Target, a NERD domain-containing protein from Lentisphaerae bacterium RIFOXYA12_FULL_48_11: MVIPKEPVWKAAERRVGEALAGLLLDGYLIFNDIKFRYGNIDHVVVRPDGTFVLTETKSQTGRVTSDGRRILVNGRQLKTNPISQVMRSIRWVRNLAKRLFGKNPWIVAVLVFPNAKVNIKHSVKRVNVMDAKKLLDFIRSYSRRA

Starting design, a 79-residue minibinder: MKDKLKEEFKKIFKEHGADDEIIKRYYSGMDPMGELIFELQLEALGSDDEESYEEAFAYVKEIFSETAKKLFKVYKEKK

The predicted pose of the binder on its target:
Amino acid sequence: MVIPKEPVWKAAERRVGEALAGLLLDGYLIFNDIKFRYGNIDHVVVRPDGTFVLTETKSQTGRVTSDGRRILVNGRQLKTNPISQVMRSIRWVRNLAKRLFGKNPWIVAVLVFPNAKVNIKHSVKRVNVMDAKKLLDFIRSYSRRA
Amino acid sequence: MKDKLKEEFKKIFKEHGADDEIIKRYYSGMDPMGELIFELQLEALGSDDEESYEEAFAYVKEIFSETAKKLFKVYKEKK
């Protein structure tokens, strides 16, 4: 049987979505694979306090680091800059939400590498980078800073 | 459009067995997201004719249904 007819990137995305389901009983909402003009947003988590957590999943294996500007996987840049990808999604969502609701929603960006070791302690250009093991604790414990 | 989305959310959640407390608990986060997802889909379609409105609305219904299924699977497993 050809077990992985599903691409590795899609399997990684699904695993992250399944992990996020652990938040559901605590009043979080989870939206997966949300289409917009310039692509898809893999997961949108809405916290009970109204914070939007936009989550993008990357399926690369190995070691994830940063030079402060870019994400490096095994010392190399990705073909598509994941920081730029996430920031485009955030800008589009923020601008639309401003038009619809008259105010900017609080949006947090997360980049998840479930198949890699993430050696990044903080964010890169305000995008929080982590493996899947830290994802739920990050979302639960995130604190807004004025 | 907000009223249509609100009623559709309630309908879908009730179909999965949600009581009023569960609907109230999750609706405050769904209200802005339903409208946002609808408008994002309209922009992706590139048109605002009636066919596009129906497609965008159907998309939001699918998203609400997917969310409800996952939530109530977790509720069932907790029992």
């Amino acid at each position: 049987m050809v077990i992985p007819k599903e691409p590795v990137w899609k399997a990684a995305e699904r695993r992250v979505g399944e992990a996020l389901a652990g938040l559901l009983l605590d009043g979080y909402l989870i939206f997966n694979d949300i289409k917009f003009r310039y692509g898809n947003i893999d997961h949108v988590v809405v916290r009970p306090d109204g914070t939007f957590v936009l989550t993008e999943t990357k399926s690369q294996t190995g070691r994830v680091t940063s030079d402060g500007r870019r994400i490096l996987v095994n010392g190399r840049q990705l073909k598509t800059n994941p920081i730029s990808q996430v920031m485009r999604s955030i800008r589009w969502v923020r601008n639309l939400a401003k038009r619809l609701f008259g105010k900017n929603p609080w949006i947090v960006a997360v980049l998840v590498f479930p198949n890699a070791k993430v050696n990044i302690k903080h964010s890169v250009k305000r995008v929080n980078v982590m493996d899947a093991k830290k994802l739920l604790d990050f979302i639960r414990s995130y604190s807004r800073r004025a | 459009m907000k009223d249509k989305l609100k009623e559709e959310f309630k309908k879908i959640f009730k179909e999965h067995g949600a009581d009023d407390e569960i609907i109230k608990r999750y609706y405050s986060g769904m209200d802005p997201m339903g409208e946002l997802i609808f408008e994002l889909q309209l922009e992706a379609l590139g048109s605002d004719d009636e066919e596009s409105y129906e497609e965008a609305f159907a998309y939001v219904k699918e998203i609400f249904s997917e969310t409800a299924k996952k939530l109530f699977k977790v509720y069932k497993e907790k029992k």

The site on the target is largely hydrophobic. Strand residues Leu29, Phe31, Val44, Val46 and Phe52 form its floor, flanked by Leu24 and Leu25 and by a helical face bearing Trp92, Leu96, Ala97, Arg99, Leu100 and Phe101. A loop from Asp33 to Arg37 supplies charges and exposed backbone. The binder meets this surface with its second and third helices. All structures and outcomes here come from computational prediction, and none has been measured in an experiment.

The first variant combines the binder replacements Leu36Met, Glu43Arg and Tyr59Arg, and predicted affinity falls sharply. In the starting design, Leu36 rests against the target's Leu96 and Ala97, Glu43 hydrogen-bonds to its Trp92 and pairs with its Arg99, and Tyr59 hydrogen-bonds to the backbone of its Asp33 and Lys35. The variant cannot be placed reliably. Both new arginines would face positive target residues, so repulsion is plausible, but no single replacement can be blamed.

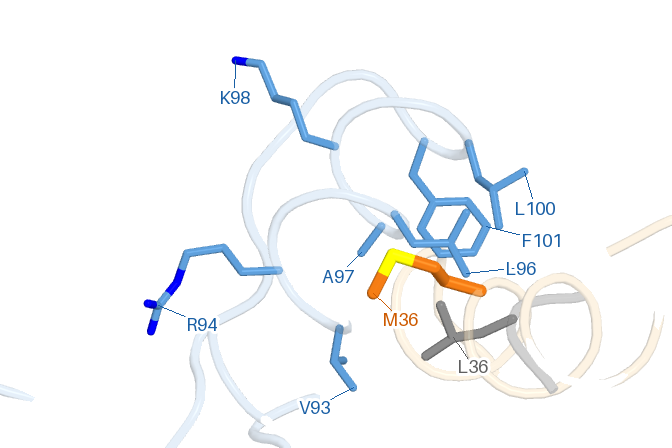
Leu36Met laid onto the earlier pose near target Leu96, Ala97 and Leu100, with the old side chain gray, the new one orange and target residues blue. Throughout, dashed lines are the polar contacts of just the one model drawn; the text counts only contacts that most of the models share.

Arg25Asp, tried alone on the starting design, comes out behind in the prediction. The binder's Arg25 hydrogen-bonds to the backbone of the target's Leu25, and with aspartate the binding position becomes uncertain. A short carboxylate can neither reach as far as arginine nor donate a hydrogen bond to a backbone carbonyl, which may explain the loss.

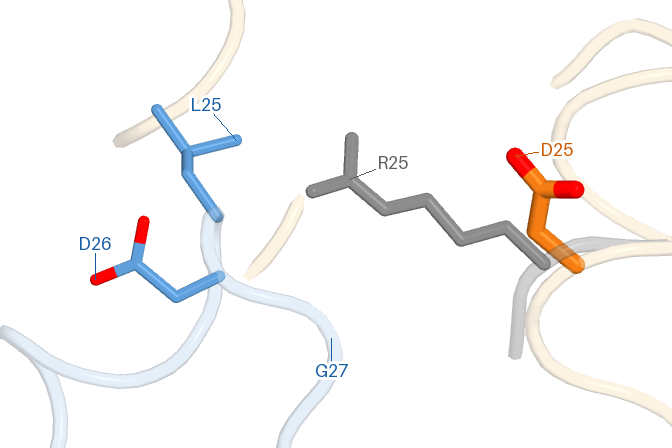
Arg25Asp near target Leu25, Asp26 and Gly27.

Together, Met33Leu, Leu36Ile and Leu71Ala are predicted to destabilize the complex severely. The binder's Met33 normally lies among the target's Phe31, Val44, Val46 and Phe52, with Leu36 against the helical face and Leu71 against target Leu24. No dependable pose emerges. All three positions stay nonpolar, which suggests that side-chain length and shape matter as well as hydrophobicity.

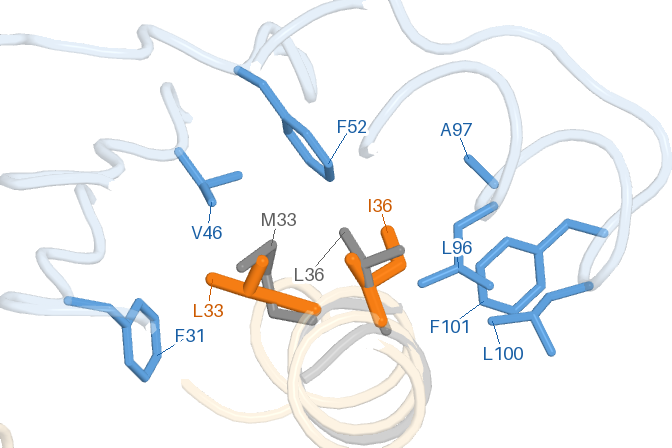
Leu36Ile and Met33Leu with target Phe31, Val46, Phe52, Leu96 and Ala97.

With Arg25Glu, predicted affinity falls below that of the starting design. The glutamate finds no lasting partner in place of the target's Leu25 backbone, and farther away the binder's Glu43 loses its hydrogen bond to target Trp92. Extra length does not rescue an acid here, perhaps because it still lacks a donor and lies near the target's Asp26.

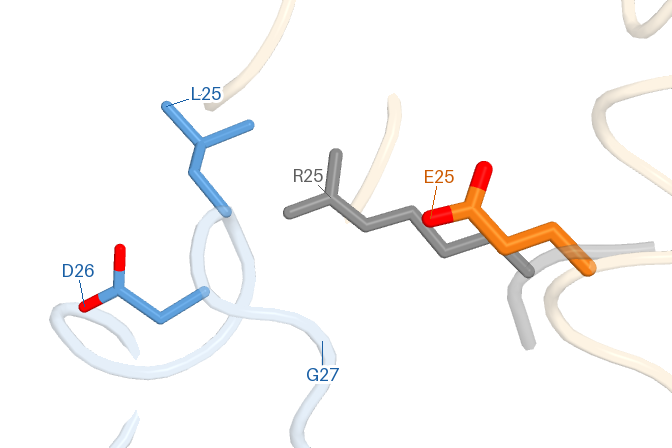
Arg25Glu near target Leu25, Asp26 and Gly27.

Ala44Arg is predicted to stabilize the complex greatly. The binder's alanine touches only the target's Phe36, whereas arginine extends along Lys35, Phe36 and Arg37. The binder's Gln41 also gains a hydrogen bond to the backbone of target Lys35, while its Thr67 loses one to target Ile30. Arginine brings a positive charge close to that lysine, but its long side chain covers more of the loop, and this apparently outweighs any repulsion. This variant becomes the best design so far, and Arg44 is carried forward.

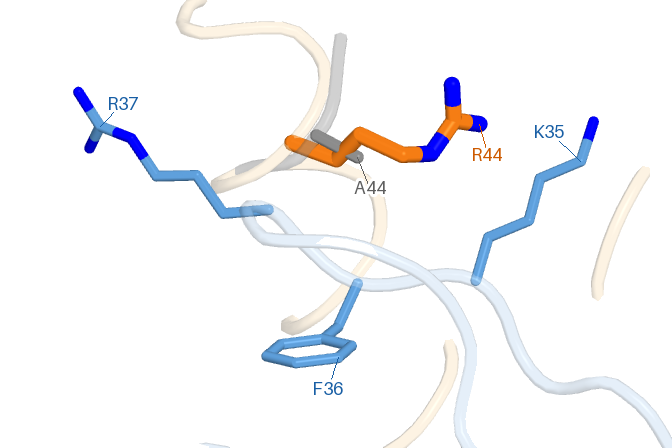
Ala44Arg with target Lys35, Phe36 and Arg37.

Adding Met33Phe, Glu35Ile and Leu36Met to that design lowers predicted affinity. The binder's Phe33 touches the same floor residues as methionine did. Its Ile35 shifts from target Phe101 to Leu100, and its Met36 trades target Leu96 for Phe101. The binder's Ile37 also loses target Phe31. The neighboring replacements may crowd one another, though their effects cannot be separated here.

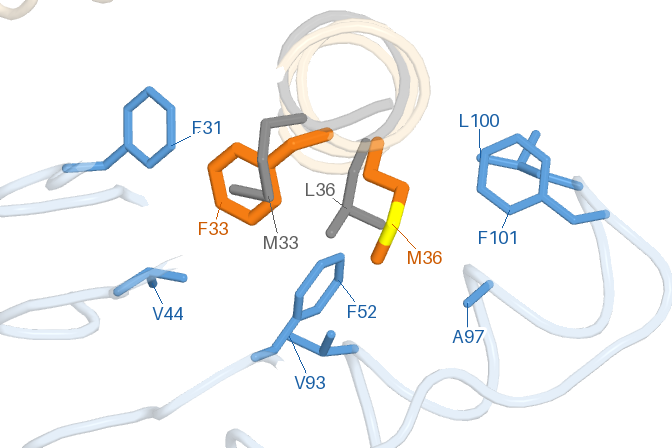
Leu36Met and Met33Phe with target Phe31, Val44, Phe52, Ala97 and Phe101.

A variant carrying Arg25Tyr, Ile37Trp and Tyr59Asp comes out behind the best design so far in the prediction. The binder's Tyr25 hydrogen-bonds to the backbone of target Gly27 and touches Leu29. Its Trp37 reaches target Val44, which its Met33 now loses. Aspartate at binder position 59 gives up the tyrosine's backbone hydrogen bonds and only grazes target Lys35. The new aromatic contacts seem to displace existing ones in part, and may not repay the weaker hold on the loop.

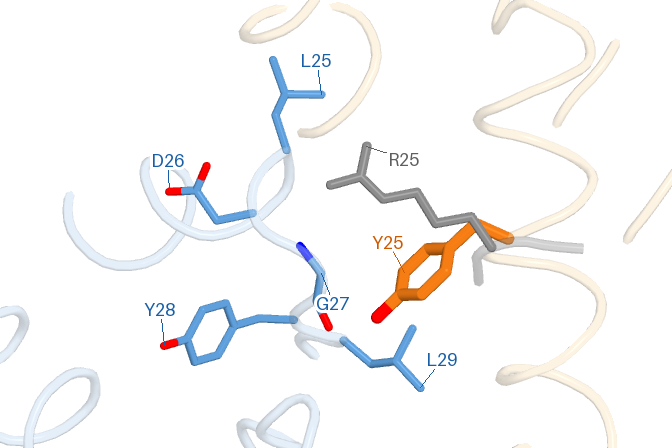
Arg25Tyr with target Leu25, Gly27 and Leu29.

The combination of Glu39Asp, Tyr59Phe and Tyr75Trp is predicted to destabilize the complex. Shortened to aspartate, binder residue 39 keeps target Leu96 but no longer reaches Leu100. The binder's Phe59 lies against target Ile34 and Lys35, without the hydroxyl or the backbone hydrogen bonds of tyrosine, and its Trp75 simply retains target Leu25. Other contacts shift both ways. The lost hydrogen bonds and shorter reach are plausible costs, although neither is tested alone.

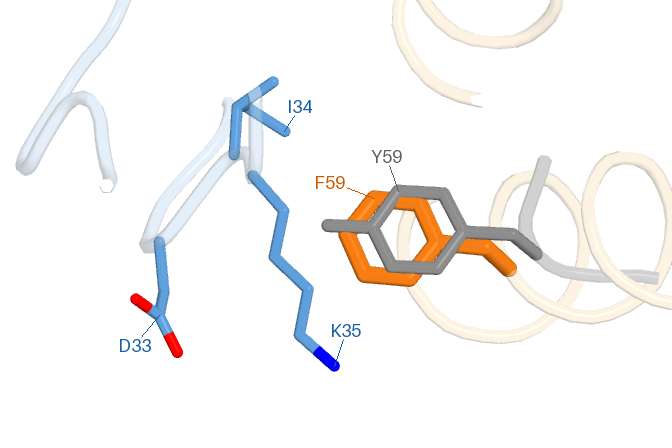
Tyr59Phe with target Asp33, Ile34 and Lys35.

Pro32Val, Phe38Ala and Arg44Leu together leave predicted affinity about level, and none is kept. The binder's Val32 adds target Phe52 to the proline's contact with Phe101, while position 38 has no consistent target contact in either form. Leucine at binder position 44 only brushes the loop that arginine covered, but it also removes the like charge beside target Lys35. Gains and losses may cancel, so arginine need not be the only workable residue there.

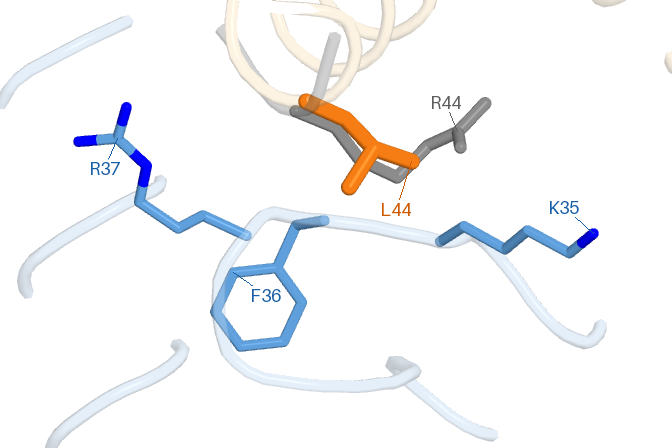
Arg44Leu with target Lys35, Phe36 and Arg37.

When Pro32Val is combined with Leu36Met and Tyr75Leu, predicted affinity rises. The binder's Val32 and Leu75 keep their predecessors' partners, target Phe101 and Leu25 respectively. Its Met36 retains the leucine's contacts with target Phe52, Leu96 and Ala97 and adds Val93 and Phe101. A flexible, unbranched chain may fill this hollow more fully. However, Leu36Met also appears in earlier variants that fared poorly, and the gain belongs to the set. All three replacements join Arg44 in the best design so far.

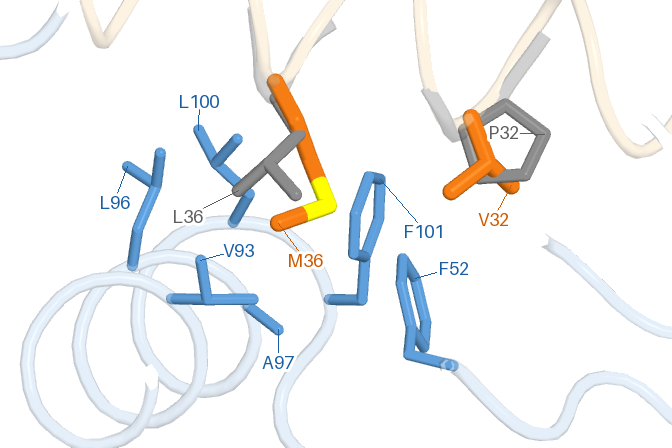
Leu36Met and Pro32Val with target Phe52, Val93, Leu96, Ala97 and Phe101.

Met36Glu, applied to this new design, falls far behind in the prediction. The binder's glutamate still touches target Leu96 and Ala97 but loses Phe52, Val93 and Phe101. Burying a carboxylate means stripping away its water, and these nonpolar residues offer nothing in return, the likely reason for so large a drop.

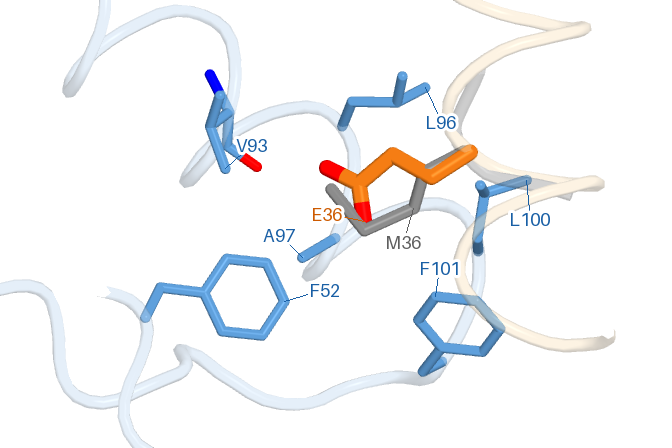
Met36Glu with target Phe52, Val93, Leu96, Ala97 and Phe101.

Met33Phe on its own is predicted to destabilize the complex markedly. The binder's ring touches the same target residues as methionine, Phe31, Val44, Val46 and Phe52, so the local contacts do not explain the result. Elsewhere, binder Ile37 loses target Ile34, and binder Glu43 loses a backbone hydrogen bond to target Arg37. A rigid ring may sit too high on the floor and shift the helix, which would also fit the earlier variant containing it.

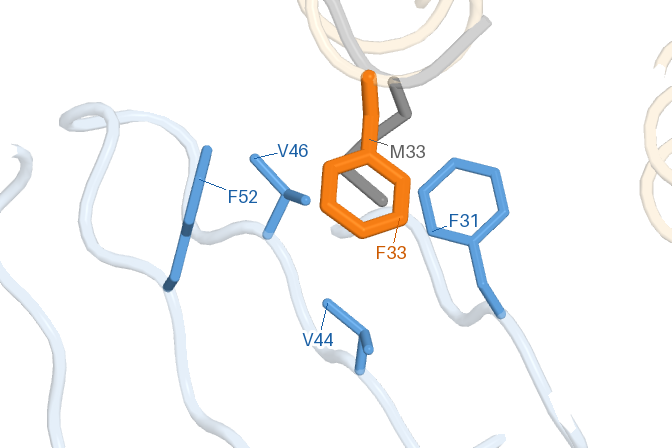
Met33Phe with target Phe31, Val44, Val46 and Phe52.

Predicted affinity falls with His16Asn, Ile22Phe and Val74Ala. Binder positions 16 and 22 make no sustained target contact before or after, and Ala74 still touches target Leu25. The binder even gains contacts, from Phe64 to target Phe31 and from Thr67 to the backbone of target Ile30. The contacts thus offer no clear explanation, and the cost could lie in thinner coverage of the leucine or within the binder's own fold.

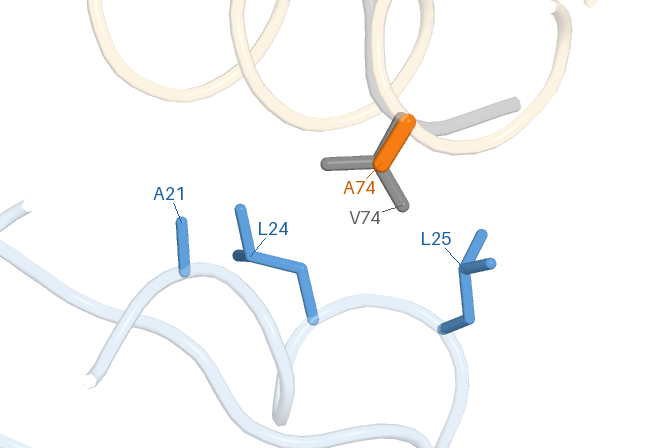
Val74Ala with target Ala21, Leu24 and Leu25.

The single replacement Glu35Ile comes out behind in the prediction. Either side chain at this binder position lies against target Phe101, and no other contact changes, leaving the cause unclear. Glutamate may suit a partly exposed position, where its methylenes can touch the ring while its charge stays in water.

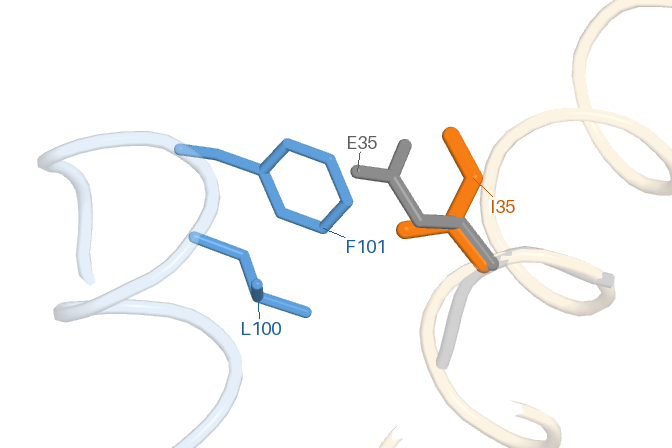
Glu35Ile with target Leu100 and Phe101.

Glu43Asp, Arg44Ile and Leu71His together bring a steep fall in predicted affinity. The binder's Asp43 forms a salt bridge with target Arg37, but gives up the glutamate's bridge to Arg99 and its hydrogen bond to Trp92. Binder Ile44 keeps target Lys35 and Phe36 but loses Arg37. Binder His71 stays on target Leu24 and adds Leu29 and a hydrogen bond to the backbone of Tyr28. The new polar contacts apparently do not compensate for the reach lost at positions 43 and 44.

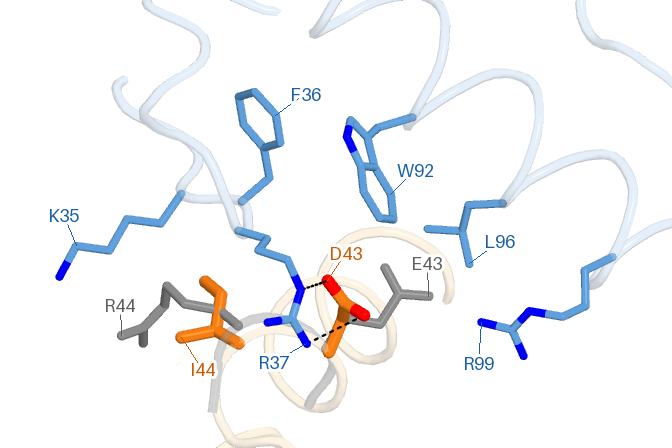
Glu43Asp and Arg44Ile with target Lys35, Phe36, Arg37, Trp92 and Arg99.

The set Arg25Gln, Glu43Leu and Tyr59Phe is predicted to destabilize the complex strongly. The binder's Arg25 by now only skims target Leu25, and glutamine likewise just skims Gly27. Binder Leu43 keeps the backbone hydrogen bond to target Arg37 but loses Trp92 and Arg99, while binder Phe59 no longer holds the loop at all. Removing both polar anchors at once probably accounts for much of the loss.

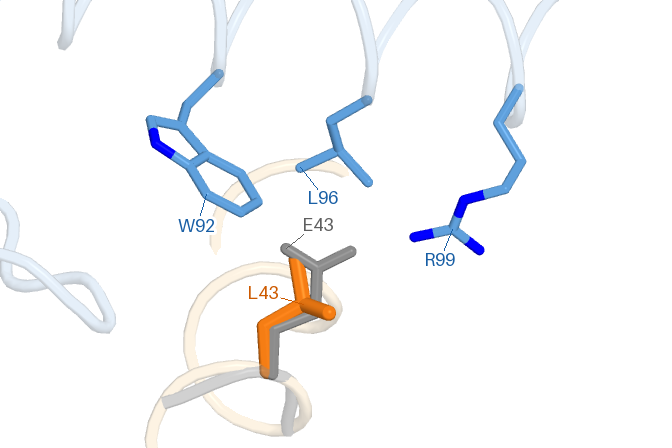
Glu43Leu with target Trp92, Leu96 and Arg99.

The best design overall carries Pro32Val, Leu36Met, Ala44Arg and Tyr75Leu. It comes out far ahead of the starting design in the prediction, with a confidently modelled interface.

Final design: MKDKLKEEFKKIFKEHGADDEIIKRYYSGMDVMGEMIFELQLERLGSDDEESYEEAFAYVKEIFSETAKKLFKVLKEKK

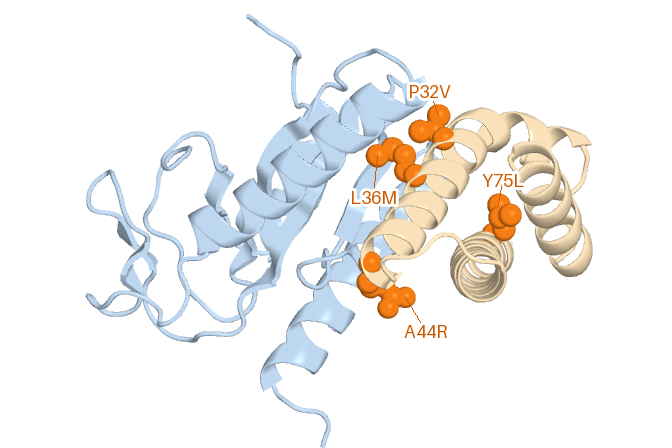
The final complex, with the target pale blue, the binder pale orange and side chains that differ from the start as orange spheres.

For this target, the predictions favor a flexible hydrophobic center. Methionine at binder position 33 suits the floor around target Phe31 and Phe52, and a nonpolar residue at 36, methionine in the best design, suits the hollow beside target Leu96 and Phe101. The binder's Tyr26, Met30, Val32, Ile37, Leu40 and Ile63 surround this center, while its Leu71, Val74 and Leu75 cover the target's Leu24 and Leu25.

At the rim, the predictions favor long side chains, most clearly arginine in place of alanine at binder position 44, along the target's Lys35 to Arg37. They also favor keeping binder Glu43 for target Trp92 and Arg99, and binder Tyr59 for the loop backbone. Every variant altering either fares worse, although always alongside other replacements. The clearest things to avoid in the binder, each tested alone, are phenylalanine at 33, glutamate at 36, isoleucine in place of Glu35 and an acid at 25.